# An antibody Fv against a bacterial DUF6429 protein

The target was a bacterial DUF6429 domain-containing protein.

Target sequence: MNEIEELTMLLLYLTAWDEEGYFYDENDNLSKGAIKHSWKGYSFDALNSLTDKGYLYYSKNKSKSVSITKEGEELAKHLIEKYLKSENQQ

Starting antibody Fv: VH: QVQLVQSGAEVKKPGASVKVSCKASGYIFTERRMHWVRQAPGQGLEWIGEFNLQMFKLNYNEKFKSKATMTVDTSTNTAYMELSSLRSEDTAVYYCASTRGYYAPRSFAYWGQGTLVTVSS VL: DIQMTQSPSSLSASVGDRVTITCSASSSIYFVYWYQQKPGKAPKLLIYDTSSLVSGVPSRFSGSGSGTDYTFTISSLQPEDIATYYCQQYSDSRYTFGQGTKVEIK

Modelled complex:
Amino acid sequence: MNEIEELTMLLLYLTAWDEEGYFYDENDNLSKGAIKHSWKGYSFDALNSLTDKGYLYYSKNKSKSVSITKEGEELAKHLIEKYLKSENQQ
Amino acid sequence: QVQLVQSGAEVKKPGASVKVSCKASGYIFTERRMHWVRQAPGQGLEWIGEFNLQMFKLNYNEKFKSKATMTVDTSTNTAYMELSSLRSEDTAVYYCASTRGYYAPRSFAYWGQGTLVTVSS
Amino acid sequence: DIQMTQSPSSLSASVGDRVTITCSASSSIYFVYWYQQKPGKAPKLLIYDTSSLVSGVPSRFSGSGSGTDYTFTISSLQPEDIATYYCQQYSDSRYTFGQGTKVEIK
């Protein structure tokens, strides 16, 4: 994954909001709960690459936003460590 | 709930082709990835490729690009893998595997029972 | 392609023993997945995202690590844990398995 894709993933996570929706939970059962969403305000190539890698998924009912997968959230936490280094004080 | 059911064992001669099927149920077929993985007798697992049905994209392991052809039929929720120009070293169990819908979409969470393909003269 | 090197290739241990399997990646990765395969059966996912247990997997199984070095542990080996264990990674559009570790009871 190149730096632009990593920084795009990080920005998506940092600007995300929670929205109630249906998703597959940690038991892989369809469940209702908060899902992180972010605006498609970044390059199409980066968004498509992150989606293909499984860090984002399409919302069929929304054309202006993407949903962040659980692995996308976990990746973003690693990227905070890599690029922001704030975790040294925690 | 999630099930992947593969076609039965095949015995082929060198130079022939084989098409293995994998019928999926228990999830929305077009929302997850379908993978193919092989295991030669007494050997480890080897990833062949993935079909990203959400983006309708194929991604092959370079080693298998000229050997394997992956297709799907969304009307029957069935994935296929065709192996061409079979050789004795293609003898293996071939698995299909699917992912989870949100957690760990790059893992192999669900597996078919495997299809033994034997290539002998 | 990133290579995954498992160690050891096989081991023999007593019931109740702590078993440790390692995977080393040829370059830094973010996540490792662990699978159990019993003879004649398909692999079974035990651990995803390095340390998260699949629902229904016994708590004696655990995973940890970061960067290039990852560890899978069985805290108290049971007879039903006889199997071959595989690590798996995803990076740069490639999925790579370790070569496997065969676990046997003494």

The site on the target included a strand-and-loop segment from Phe23 to Asp28, the end of a helix around Asp52, and a helical stretch from Lys70 to Lys82. Residues are numbered sequentially along each chain, and those of the antibody are labelled heavy-chain or light-chain. All structures and outcomes were computed predictions, and binding was never measured.

## 1. Heavy-chain Y103R

The Y103R variant scored below the starting design, which remained the running best. In CDR-H3, tyrosine had rested against target Asp25, Glu26 and Lys70. Arginine reached target Phe23 but left both acidic residues and placed its positive charge near Lys70. Repulsion and lost packing probably both contributed.

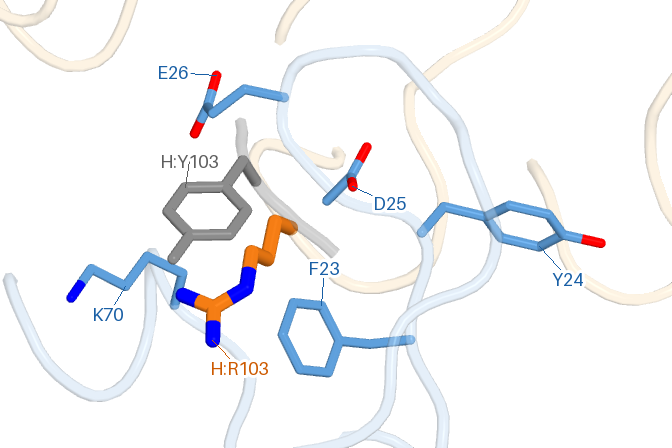
Heavy-chain Y103R, with the old side chain gray, the new one orange, and target residues, including Phe23, Asp25, Glu26 and Lys70, blue. Dashes in these pictures mark polar contacts in a single prediction; the text follows the consensus of the predictions, so the two can differ.

## 2. Heavy-chain E31S

Predicted affinity was lower with E31S. This CDR-H1 glutamate had formed a salt bridge with target Lys60, which a short, neutral serine could not reproduce. The variant had no reliably modelled complex, so that explanation remained tentative.

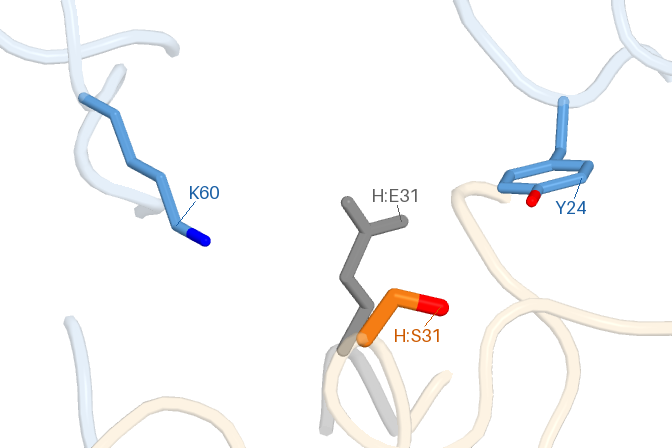
Heavy-chain E31S with target Tyr24 and Lys60.

## 3. Heavy-chain M55L

M55L, in CDR-H2, scored below the running best. Leucine kept methionine's contacts with target Thr51 and Asp52 but exchanged Asn48 for Tyr58. Elsewhere, light-chain Phe31 lost touch with target Leu75 and His78, suggesting that the branched, less flexible side chain altered how the antibody sat.

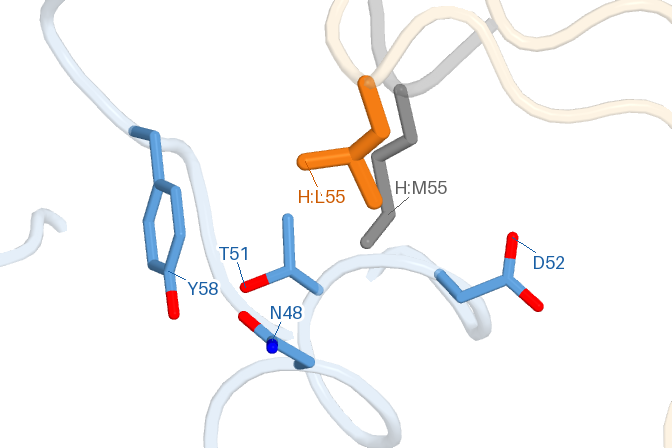
Heavy-chain M55L with target Asn48, Thr51, Asp52 and Tyr58.

## 4. Heavy-chain P105V

The P105V variant scored above the starting design and became the running best. Like proline, valine lay against target Gly54 and Glu71, but it also offered the backbone NH that proline lacks. Its backbone formed a hydrogen bond to target Glu71, as did that of its CDR-H3 neighbour, heavy-chain Arg106. The gain therefore plausibly came from the main chain.

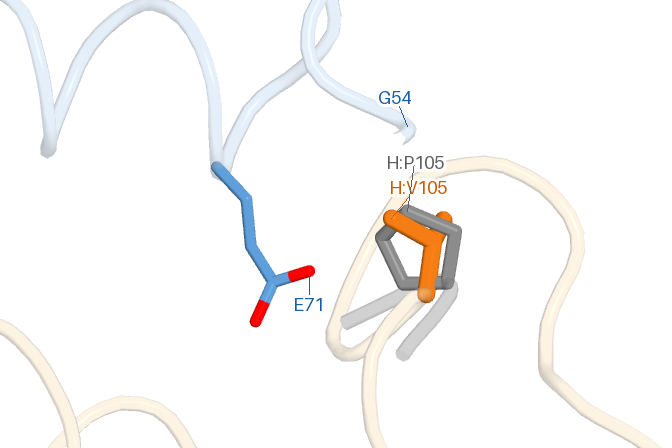
Heavy-chain P105V with target Gly54 and Glu71.

## 5. Light-chain S52K

With S52K in CDR-L2, predicted affinity was lower than for the new running best. Serine had made no consistent contact, whereas lysine formed a salt bridge with target Glu74. Heavy-chain Arg106 also gained contacts, but lost its hydrogen bond to the target Asp52 backbone, and heavy-chain Tyr102 lost its bond to target Glu73. The rearrangement of CDR-H3 may have outweighed the added charge pairing.

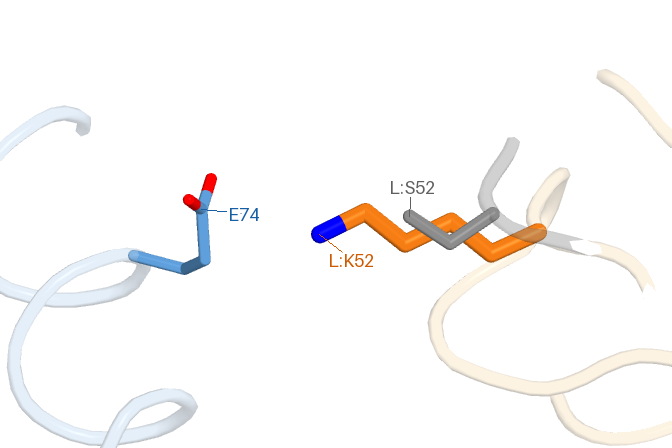
Light-chain S52K with target Glu74.

## 6. Heavy-chain R100G

R100G scored below the running best. Arginine had hydrogen-bonded to the backbone of target Glu26 and leaned on Asp28, while glycine made no lasting contact. Heavy-chain Gly101 also lost its backbone bond to target Asp28. Removing the side chain probably both released this attachment and loosened CDR-H3.

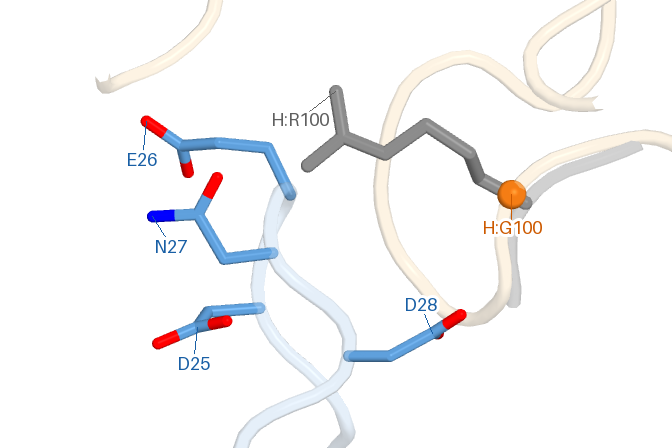
Heavy-chain R100G with target Asp25, Glu26, Asn27 and Asp28.

## 7. Heavy-chain R33D

The charge reversal R33D in CDR-H1 lowered predicted affinity. Arginine had paired with target Asp52 and donated hydrogen bonds to the backbone of Thr51 and Asp52. Aspartate could do neither, and heavy-chain Asn52 lost its own bond to target Asp52. An acidic helix end with exposed carbonyls would be expected to prefer a positive donor.

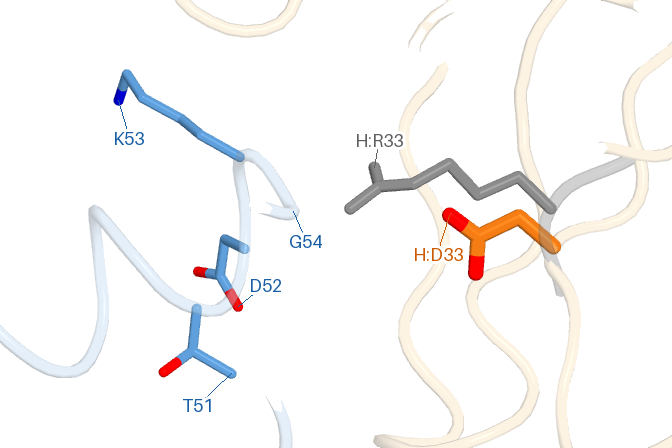
Heavy-chain R33D with target Thr51, Asp52, Lys53 and Gly54.

## 8. Heavy-chain Y103R

Tried again, now in the design carrying heavy-chain Val105, Y103R scored far below the running best. The substitution removed the ring that had covered target Asp25, Glu26 and Lys70. The modelled complex was too uncertain to locate the arginine or explain the larger penalty.

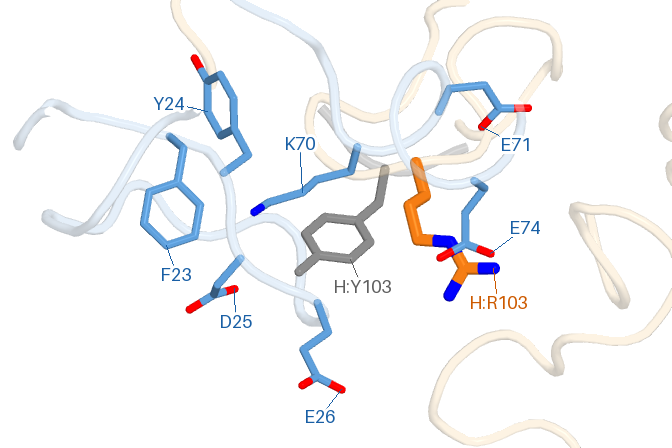
Heavy-chain Y103R with target residues including Asp25, Glu26, Lys70 and Glu71.

## 9. Light-chain Y30F

Predicted affinity was lower after Y30F in CDR-L1. Phenylalanine still lay against target Leu75 and His78, but without a hydroxyl it lost the hydrogen bond to Glu6. That bond was the likeliest cause, although light-chain Tyr33 also ceased to pack against target Glu71.

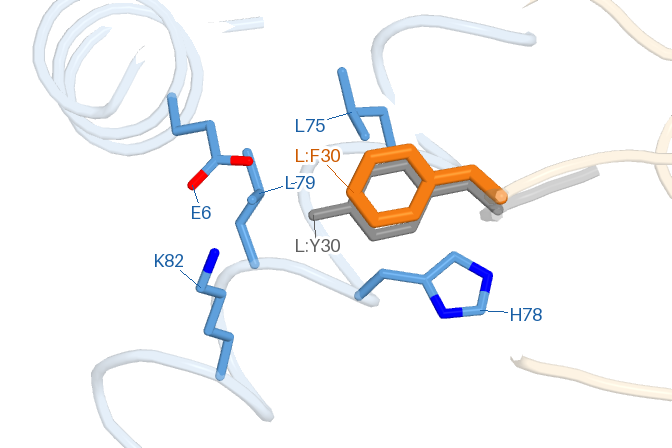
Light-chain Y30F with target residues including Glu6, Leu75 and His78.

## 10. Light-chain D49E

The D49E variant scored below the running best. This CDR-L2 aspartate already sat close to a like charge, target Glu71. The longer glutamate added a hydrogen bond to that residue's backbone and touched target Glu74, but now faced both carboxylates. Extra repulsion probably cost more than the new contacts returned.

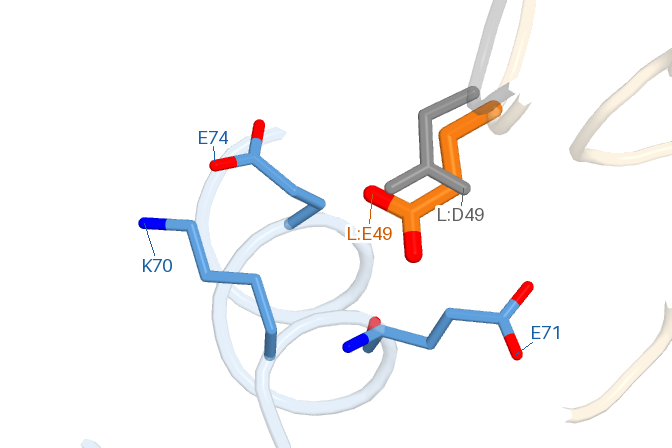
Light-chain D49E with target Lys70, Glu71 and Glu74.

## 11. Heavy-chain G101F

Predicted affinity was higher with G101F, which joined P105V in the running best. Glycine had made a backbone hydrogen bond to target Asp28. Phenylalanine gave this up and settled against target Tyr24 and Tyr57, while heavy-chain Tyr102 also reached Tyr57. Burying aromatic surface beneath CDR-H3 apparently outweighed both the lost bond and some lost packing by heavy-chain Gln54, Met55 and Val105.

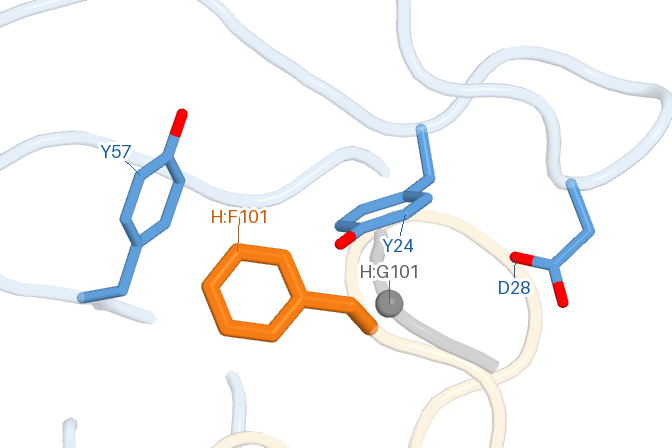
Heavy-chain G101F with target Tyr24, Asp28 and Tyr57.

## 12. Light-chain Y30L

Y30L scored far below the updated running best. Leucine kept the contact with target His78 but lost Leu75 and the hydrogen bond to Glu6, and light-chain Phe31 also parted from target Leu75. Together with the milder result for phenylalanine, this suggested that tyrosine contributed through both its ring and its hydroxyl.

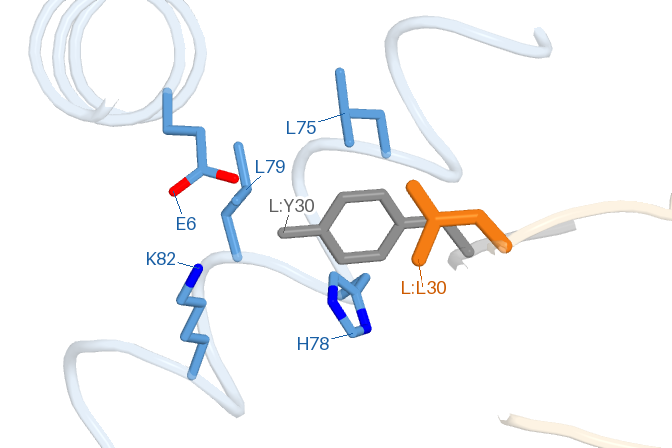
Light-chain Y30L with target residues including Glu6, Leu75 and His78.

## 13. Heavy-chain R32K

R32K, in CDR-H1, gave a lower predicted affinity. Both arginine and lysine formed a salt bridge with target Asp28, so the contacts did not explain the difference. Arginine's planar guanidinium group may simply have fitted the carboxylate better.

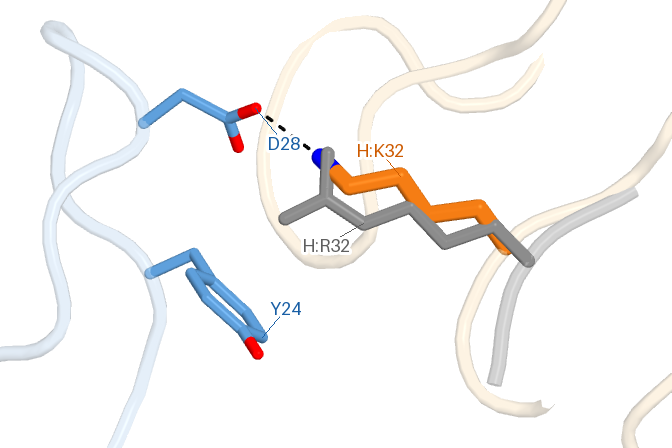
Heavy-chain R32K with target Tyr24 and Asp28.

## 14. Heavy-chain Y103F

The Y103F variant scored below the running best. Phenylalanine preserved the packing against target Asp25, Glu26 and Lys70, leaving no lost contact to account for the result. Tyrosine's hydroxyl may have been better suited to such charged surroundings.

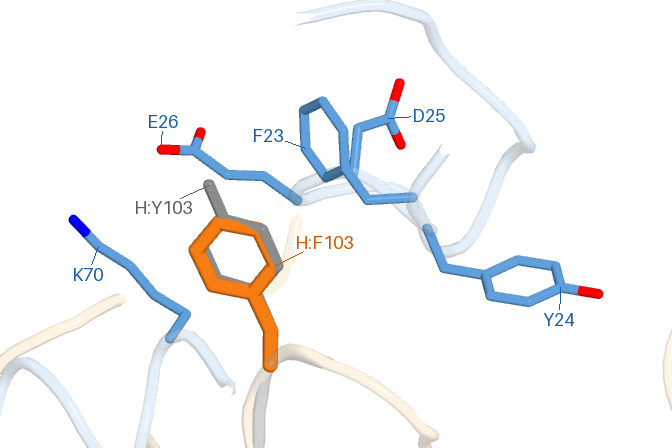
Heavy-chain Y103F with target residues including Asp25, Glu26 and Lys70.

## 15. Heavy-chain R106Y

Predicted affinity was far lower with R106Y. This CDR-H3 arginine had bridged two parts of the target, hydrogen-bonding to the backbone of Asp52 and Lys53 while its own backbone bonded to Glu71. A rigid, neutral ring probably could not replace its long, positive side chain, although no dependable model of the variant's complex emerged.

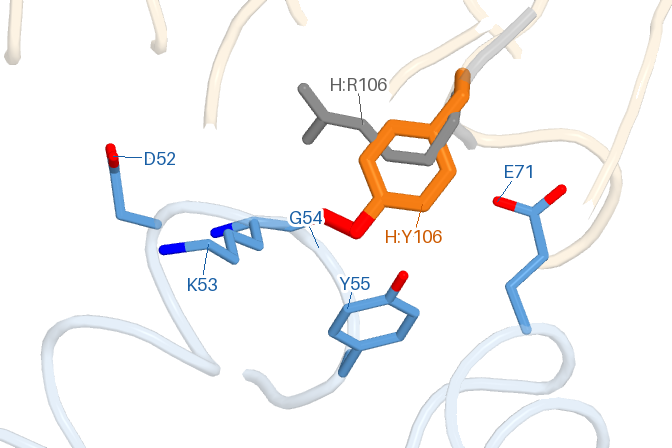
Heavy-chain R106Y with target residues including Asp52, Lys53 and Glu71.

## 16. Heavy-chain Y102T

Y102T scored below the running best. From the middle of CDR-H3, tyrosine had nestled among target Phe23, Tyr24, Ile35, Tyr57, Thr69 and Lys70 and hydrogen-bonded to Glu73. Threonine added bonds to the backbone of target Tyr24 and Glu71, but lost the Glu73 bond and packed only against Tyr24 and Lys70. It was probably too small to fill the pocket.

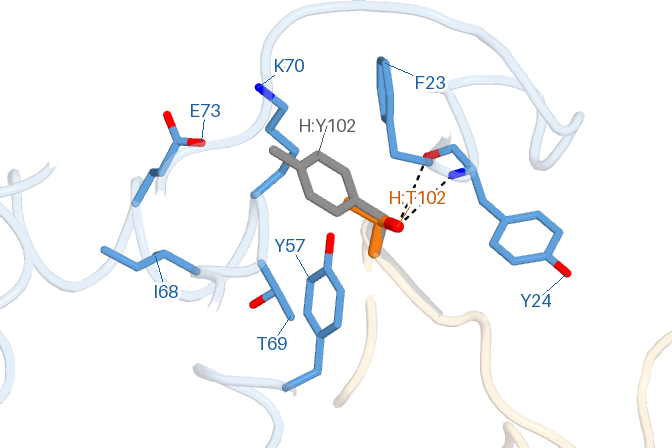
Heavy-chain Y102T with target residues including Phe23, Tyr24, Tyr57, Lys70 and Glu73.

## The resulting design and the target's preferences

The best design carried heavy-chain G101F+P105V and scored far above the starting Fv.

Final sequence: VH: QVQLVQSGAEVKKPGASVKVSCKASGYIFTERRMHWVRQAPGQGLEWIGEFNLQMFKLNYNEKFKSKATMTVDTSTNTAYMELSSLRSEDTAVYYCASTRFYYAVRSFAYWGQGTLVTVSS VL: DIQMTQSPSSLSASVGDRVTITCSASSSIYFVYWYQQKPGKAPKLLIYDTSSLVSGVPSRFSGSGSGTDYTFTISSLQPEDIATYYCQQYSDSRYTFGQGTKVEIK

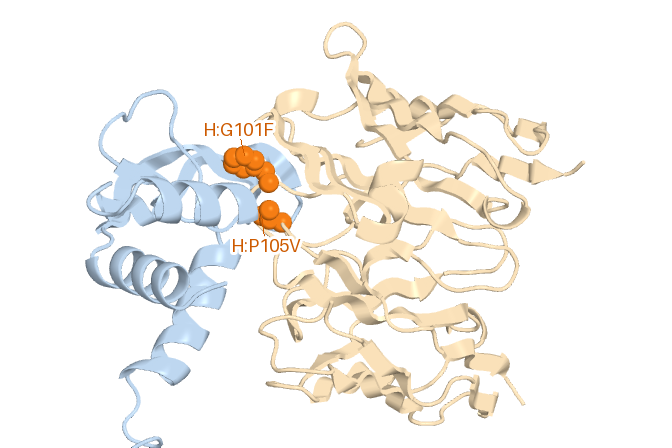
The final complex, with the target pale blue, the binder pale orange, and the side chains changed by heavy-chain G101F+P105V as orange spheres.

The predictions favored an interface centred on an aromatic CDR-H3: heavy-chain Phe101 against target Tyr24 and Tyr57, heavy-chain Tyr102 in the adjoining pocket, and heavy-chain Tyr103 across target Asp25, Glu26 and Lys70. At heavy-chain position 105, they preferred valine to proline, probably because its backbone could donate a hydrogen bond to target Glu71.

Around this centre, they favored arginine at heavy-chain positions 32 and 100, facing target Asp28, and at heavy-chain positions 33 and 106, facing the helix end around target Asp52. Light-chain position 30 was best served by tyrosine, with its ring on target Leu75 and His78 and its hydroxyl on Glu6. Heavy-chain position 55 did better with methionine than leucine, and heavy-chain position 31 with glutamate than serine.

The predictions argued against removing these rings, hydroxyls or arginines, placing positive charge beside target Lys70, or extending negative charge toward target Glu71 and Glu74. An added salt bridge or hydrogen bond did not raise predicted affinity when it came with repulsion or with the loss of the bond between heavy-chain Tyr102 and target Glu73.